The binder, a nanobody, covered a mixed surface on a pyridoxamine 5'-phosphate oxidase N-terminal domain-containing protein from Acidobacteriota. One part was a largely helical patch rich in aromatic and aliphatic side chains. The other was made of strands and loops offering backbone hydrogen bonds and positive charges. All structures and outcomes here came from computation, and none was checked by experiment.

Target sequence: MSNPMPPEIHGQKYICLTTFRKSGAGVSTPVWFGEDAGKVYVMTRSDSGKYKRLRNNPQVQIAACTIRGKIKGPQFPATVRILPSEDWLHAKQTIHRKYWLARVPFLWSKNNVYLEIVVRDTQTS

Starting nanobody: QLQLVESGGGLVQAGGSLRLSCTASGSTRVMGWFRQGPGKEREFVASIDVKTGRTYYADSVKGRFTISRDNAKNTLYLQMNSLKSEDTAVYYCAAVREIRDYAGEDHWGKGTRVTVSS

Modelled complex:
């Protein structure tokens, strides 16, 4: 069976993605996300601070939030995989079918990369 | 909260023209038009970047529809020419006030009905 999506994340409009500096300090940003088969997909820039932090530490937290970053539910520890380019189309499609603005090409930079996020199962730890 | 009010819908003969308007109650970053025909899912029609004026159209309307904006009036327009029966739909104005790093909150009008008769 696939890893289940927490019901508090499933179907939500935004998640707050918290990435961590080497110091352990968290940096939280609201993001759009796609869903498929229990996985979360996020688009970001390859020149972003979150991308740099993820290259050092792929362990993150996610929570449902408002667009302004107000947390709406529990925090879930999760692991990020920076996707290789052959996996980008699927991730992109999960986001594009959910958010019409993502499909408007003049709004977005050309240095996009995609992240795959899987919630860690806390019941086994 | 941002409010969007559409107007200009009505009954028109095939081959005719209509102009839709949408007035926003506050500032916007991107505006656009969507439509939902009978028994169909809502589909994208056109969008405009308020800051740059750049436009993007669905293939089904390219060449027939023109999106534009009057910045002084905070009003979005859709000029619809060479109308076809398949253009019959409720047309919705949509807008986003701001775009953050790959996130934005969309707002929707209540829609205006366009009926194209043969």
């Amino acid at each position: 069976m696939s890893n289940p999506m927490p019901p508090e994340i499933h179907g939500q409009k935004y998640i707050c993605l918290t990435t961590f500096r080497k110091s352990g300090a968290g940096v939280s940003t609201p993001v759009w996300f796609g869903e498929d088969a229990g996985k979360v997909y996020v688009m970001t820039r390859s020149d972003s601070g979150k991308y740099k932090r993820l290259r050092n530490n792929p362990q993150v937290q996610i929570a449902a939030c408002t667009i302004r970053g107000k947390i709406k539910g529990p925090q879930f520890p999760a692991t990020v995989r920076i996707l290789p380019s052959e996996d980008w189309l699927h991730a992109k499609q999960t986001i594009h079918r959910k958010y019409w603005l993502a499909r408007v090409p003049f709004l977005w930079s050309k240095n996009n990369v995609y992240l795959e996020i899987v919630v860690r199962d806390t019941q086994t730890s | 909260q941002l409010q969007l009010v559409e107007s200009g819908g009505g009954l028109v003969q095939a081959g005719g023209s209509l102009r839709l308007s949408c007035t926003a109650s506050g500032s916007t970053r991107v505006m656009g038009w969507f439509r939902q025909g009978p028994g169909k899912e809502r589909e994208f029609v056109a969008s405009i970047d308020v800051k740059t004026g750049r436009t993007y159209y669905a293939d089904s309307v390219k060449g027939r529809f023109t999106i534009s904006r009057d910045n002084a009036k905070n009003t979005l327009y859709l000029q619809m020419n060479s109308l076809k029966s398949e253009d019959t739909a409720v047309y919705y104005c949509a807008a986003v006030r701001e775009i953050r790093d790959y996130a934005g909150e969309d707002h929707w009008g209540k829609g205006t009905r366009v009926t194209v008769s043969s």

Numbering runs sequentially along each chain, without an antibody scheme. At the start, binder V30, F34, Y56 and V96 rested on the hydrophobic patch, while the CDR3 loop reached target K13, Y14, W32 and K50. Each variant was made from the reference, the best design up to that point.

## Variant 1

Y56W/G104R/E105V underperformed the starting design in silico. Binder Y56 had lain against target P105 and F106, and the G104 backbone had hydrogen-bonded to target Y14 and W32, while E105 made little contact. The variant could not be placed reliably, so the responsible swap remained unknown.

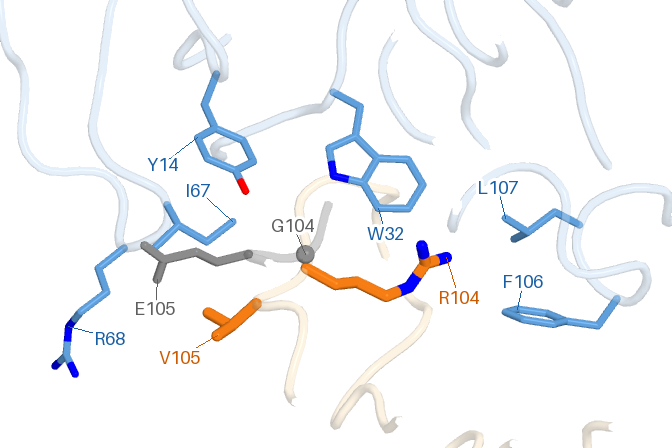
G104R and E105V near target Y14, W32 and I67, with old side chains gray, new ones orange and target residues blue. These views use one predicted model apiece and draw its polar contacts as dashes; the description keeps to bonds found in a majority of the models.

## Variant 2

Y102V/G104W/E105L was predicted to impair binding. Binder Y102 had paired its backbone with target W32 and nestled among target M43, T44, R45, W108 and N112. Shrinking it while enlarging position 104 may have disturbed the loop, but no dependable pose emerged to show this.

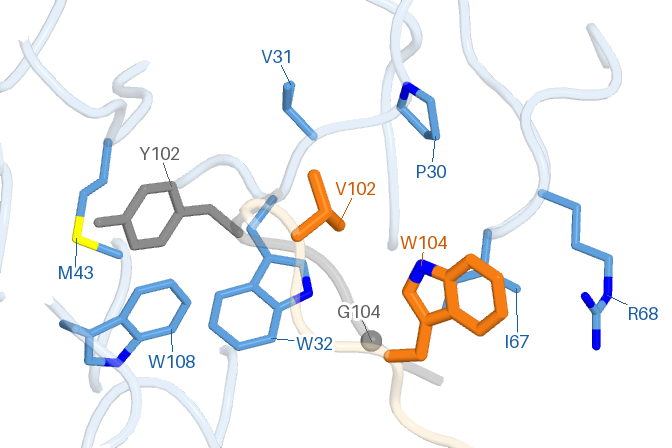
Y102V and G104W beside target V31, W32 and M43.

## Variant 3

R54S/Y102D left predicted binding about the same. The aspartate lost the tyrosine's contacts with target W32, W108, S109 and N112, but hydrogen-bonded to target T44 and the R45 backbone, perhaps an even trade. Binder S54 only grazed target F106. Neither swap was kept.

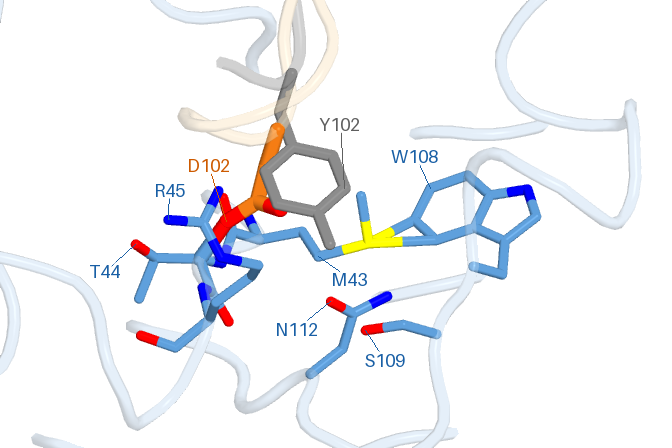
Y102D among target M43, T44, R45 and W108.

## Variant 4

T55V was computed to be roughly neutral and was not retained. Binder T55 had no lasting contact, and valine merely brushed target F106, suggesting a peripheral position. The hydrogen bond from binder Y102 to target S109 disappeared at no evident cost.

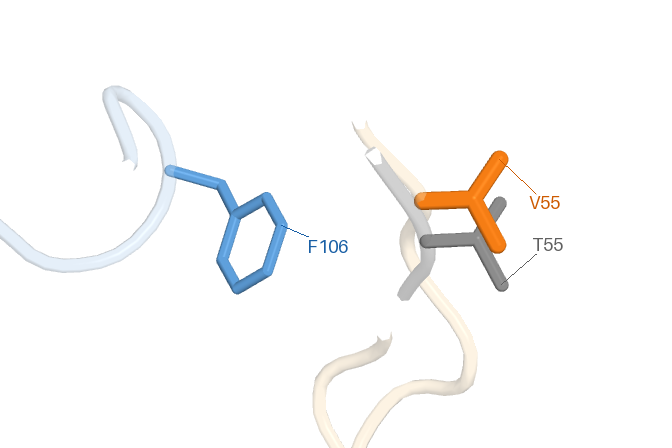
T55V near target F106.

## Variant 5

With A103V, the nanobody was about as likely to bind, by the model. The larger CDR3 side chain still touched target V31 and reached Y14 and I67, but lost W32. Packing seemed to have been redistributed without gain, and alanine stayed.

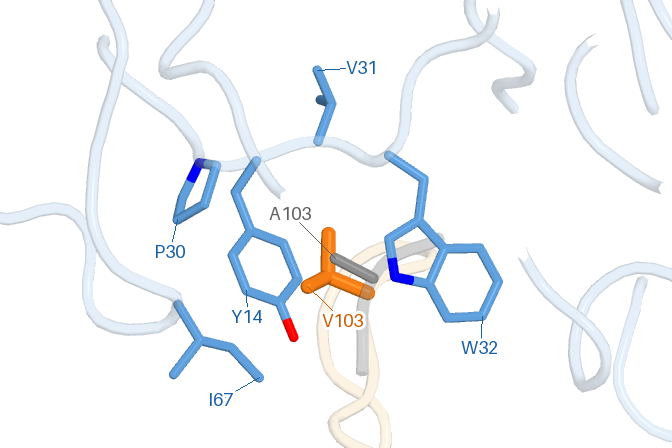
A103V with target Y14, V31, W32 and I67.

## Variant 6

Y102D alone matched the reference in silico. Aspartate preserved the backbone pairing with target W32, hydrogen-bonded to target T44 and formed a salt bridge with target K50. In this basic corner, polar contacts could apparently stand in for the ring's packing. The starting design remained the reference.

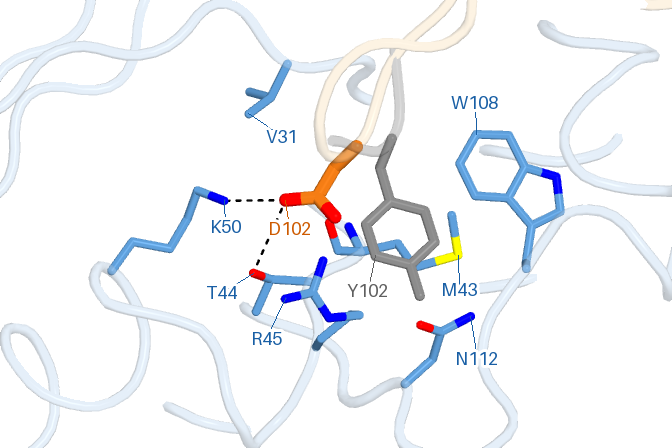
Y102D with target V31, T44, R45 and K50.

## Variant 7

R29V/Y102L made binding less likely, by the model. Binder R29 had no stable partner on the target, and leucine at 102 could offer neither tyrosine's hydroxyl nor aspartate's charge. That may have mattered, but without a trustworthy pose the two swaps could not be disentangled.

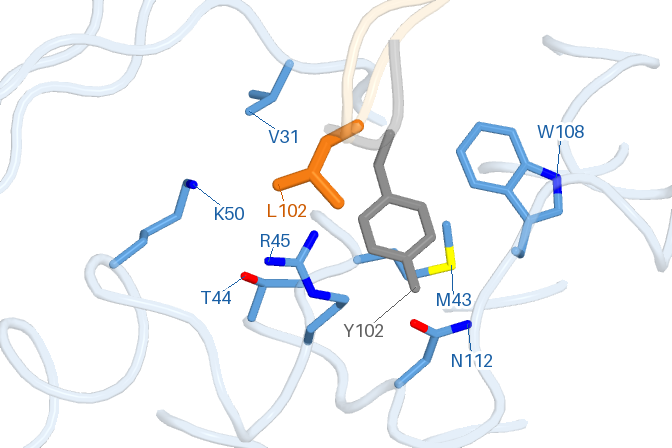
Y102L near target M43, T44, R45 and K50.

## Variant 8

I99W/G104I/D106V was computed to be unfavorable. In the reference, binder I99 leaned on target L107 and W108, G104 bonded through its backbone to target Y14 and W32, and D106 paired with target K13. Added bulk or lost charge could have hurt, though the variant's placement was too uncertain to tell.

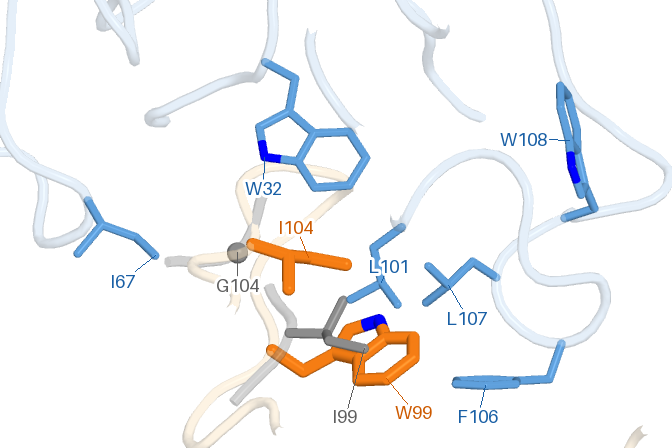
G104I and I99W near target W32, L107 and W108.

## Variant 9

D49Y/T55K/D106I brought no clear change in predicted binding. Binder Y49 settled against target F106 and L107, while K55 found no steady partner. Binder I106 exchanged the salt bridge to target K13 for contact with target L101, and binder Y102 lost target T44, R45 and S109. Gains and losses plausibly cancelled, and the reference stood.

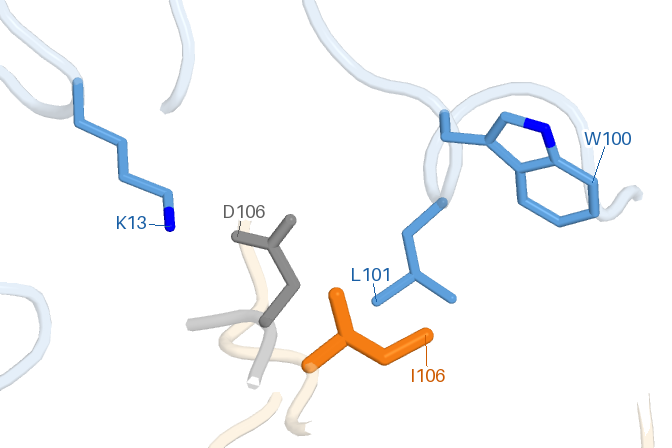
D106I with target K13, W100 and L101.

## Variant 10

S47T/Y56R performed on a par with the reference in silico and was not carried forward. Threonine pressed against target V104 and F106, which serine had only skimmed. Arginine held on to target F106 but lost P105, so one swap may have offset the other.

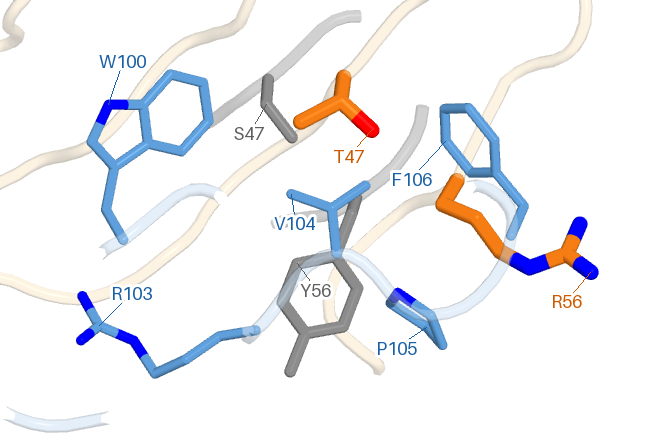
S47T and Y56R beside target V104, P105 and F106.

## Variant 11

R100Y/G104Y was predicted to improve binding and became the reference. Binder Y100 rested on target I67, which arginine had hardly reached. Binder Y104 kept the backbone bond to target Y14, lay against target W32, Y99 and L101, and hydrogen-bonded to the backbone of target W100 and L101. Both rings probably buried more nonpolar surface, although neither swap was tested alone.

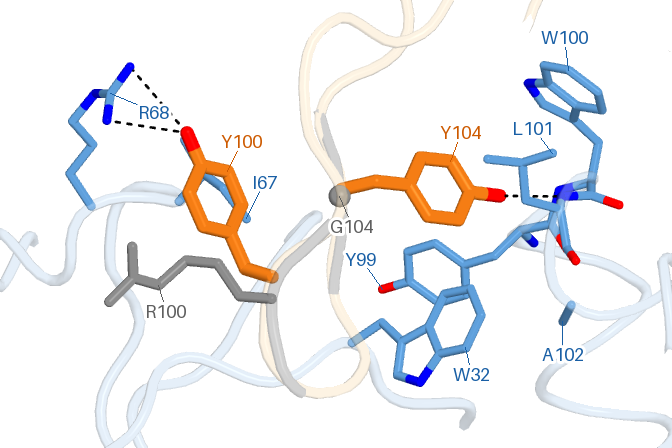
G104Y and R100Y among target W32, I67, Y99 and L101.

## Variant 12

V30M/Y102G underperformed the new reference in silico. Glycine retained the backbone pairing with target W32 but gave up the tyrosine's packing, including that on target M43, T44, R45 and W108. Binder M30 touched target L101 and V104, where valine had touched L101 and L107. The pose shifted, and binder I99 lost target L101 and W108. New contacts elsewhere seemingly failed to compensate.

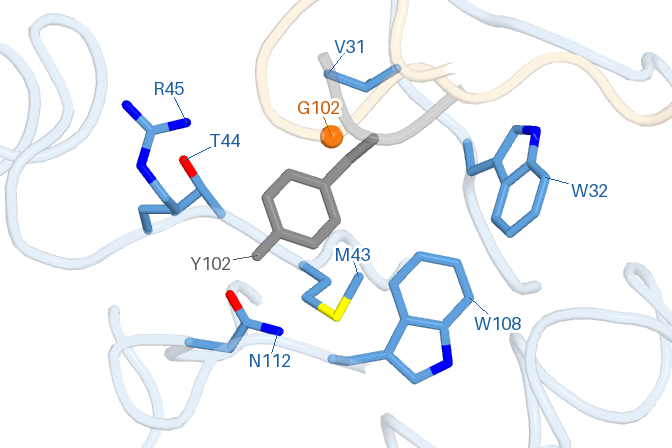
Y102G with target W32, M43, R45 and W108.

## Variant 13

D49S/Y102G/Y104A outperformed the reference in silico by a wide margin, and all three swaps were carried forward. Binder S49 let go of target F106 and L107, and G102 again kept only its backbone pairing with target W32. Binder A104 still bonded to target Y14 and sat against target W32 and W108, leaving Y99 and L101.

The nanobody moved, bringing its F34, R42 and F44 onto target L101, W100 and V104, respectively. Since Y102G had also appeared in the previous variant, its effect probably depended on context. Small residues at both 102 and 104 may have let the binder seat better, though the contacts alone did not explain so large a gain.

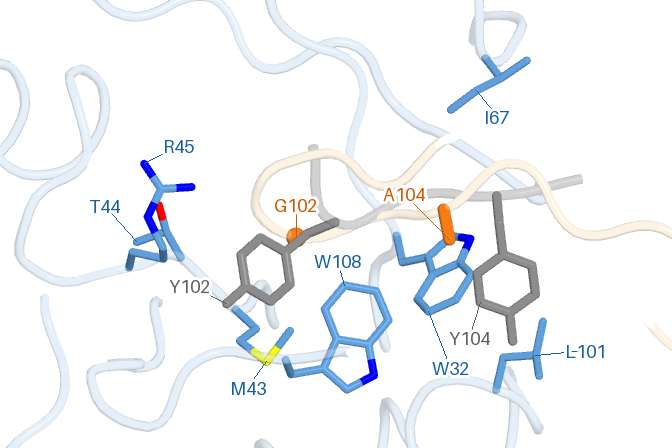
Y102G and Y104A near target W32, M43, L101 and W108.

## Variant 14

Y100G/D101I/D106T was computed to be strongly unfavorable. It removed the binder ring on target I67, along with the carboxylates that linked D101 to target T44, R45 and K50 and D106 to target K13. No credible pose remained. Lost charge pairing was a plausible cause, although replacing D106 had been tolerated in variant 9.

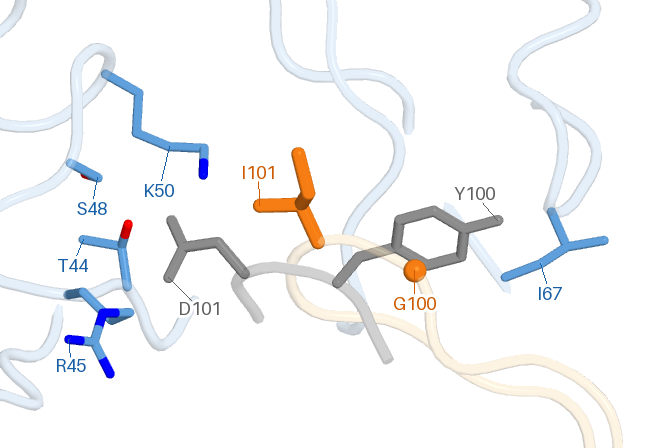
D101I and Y100G near target T44, R45, K50 and I67.

## Variant 15

G102D was less likely to bind than the reference, by the model. The new aspartate gained a salt bridge with target K50 and contact with V31, but neighboring binder D101 lost its hold on target T44 and the R45 backbone. The adjacent acids may have competed for one site. Aspartate at 102 had been neutral in the starting design, where it replaced tyrosine in a different pose.

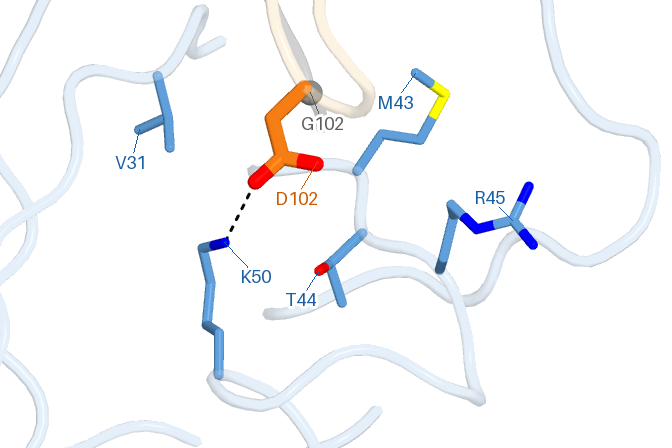
G102D beside target V31, T44, R45 and K50.

## Variant 16

S47F was computed to be favorable and joined the reference. Serine at this binder framework position had contacted only target F106, whereas phenylalanine spanned target L101, V104 and F106. The ring likely filled space over the hydrophobic patch, reaching further than threonine had in variant 10.

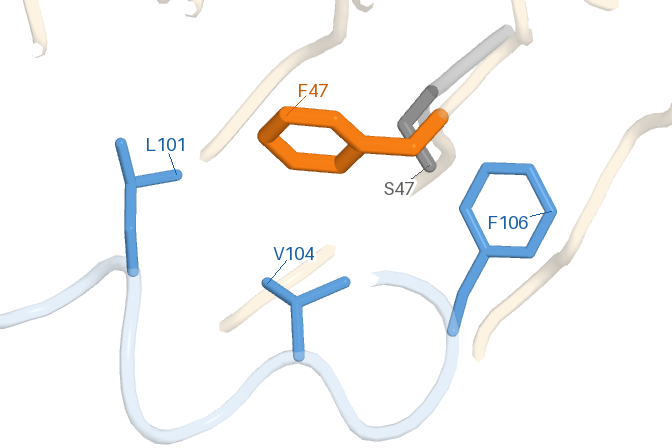
S47F against target L101, V104 and F106.

## Variant 17

D101Q/A104F was predicted to impair binding severely. Glutamine turned to target S48, losing the salt bridges with target R45 and K50. Binder F104 added contact with target L107, yet binder F34, E41 and R42 lost target V104, R103 and W100, respectively. The missing charge, a ring that no longer suited this pose, or both could have been responsible.

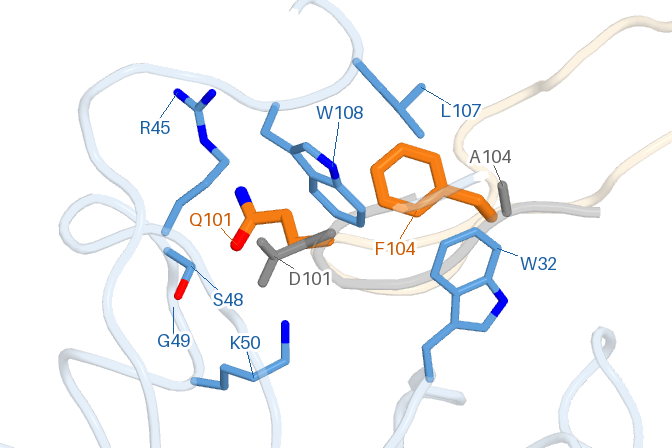
D101Q and A104F with target W32, R45, S48, K50 and L107.

## The resulting design

The best design was variant 16, which carried S47F/D49S/R100Y/Y102G/G104A relative to the start. It far outperformed the starting nanobody in silico, and its interface was modelled with confidence.

Final sequence: QLQLVESGGGLVQAGGSLRLSCTASGSTRVMGWFRQGPGKEREFVAFISVKTGRTYYADSVKGRFTISRDNAKNTLYLQMNSLKSEDTAVYYCAAVREIYDGAAEDHWGKGTRVTVSS

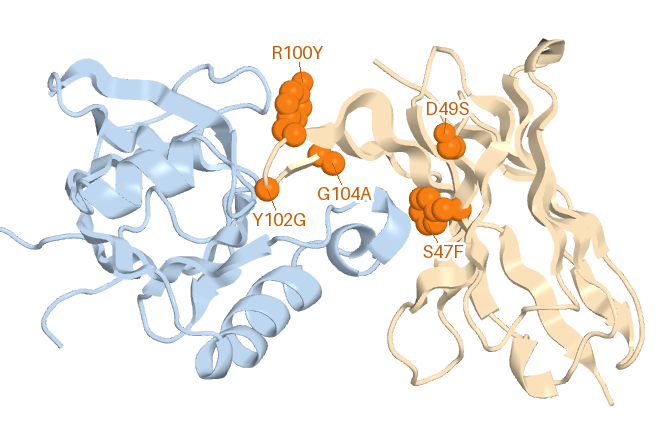
The final complex, with the target pale blue, the binder pale orange and side chains that differ from the start as orange spheres.

The predictions favored broad hydrophobic cover of target W100, L101 and V104 through L107, supplied by binder V30, F34, F44, F47, Y56, V96 and W108. The aromatic ring at 47 was the only gain traced to a single swap. Binder Y100 added a ring against target I67.

They also favored acids facing the target's basic residues, especially binder D101 against target R45 and K50. Binder E41, E105 and D106 paired with target R103, R68 and K13, respectively. In the final pose, binder positions 102 to 104 did best with glycine or alanine, their backbone bonding to target W32 and Y14.

The predictions argued against removing the charge at binder 101, a change shared by both of the largest setbacks though never isolated, and against adding an acid at 102 once the loop had been trimmed. Bulk at 104 also called for caution: tyrosine was part of one gain, but arginine, tryptophan, isoleucine and phenylalanine each appeared in combinations predicted to impair binding.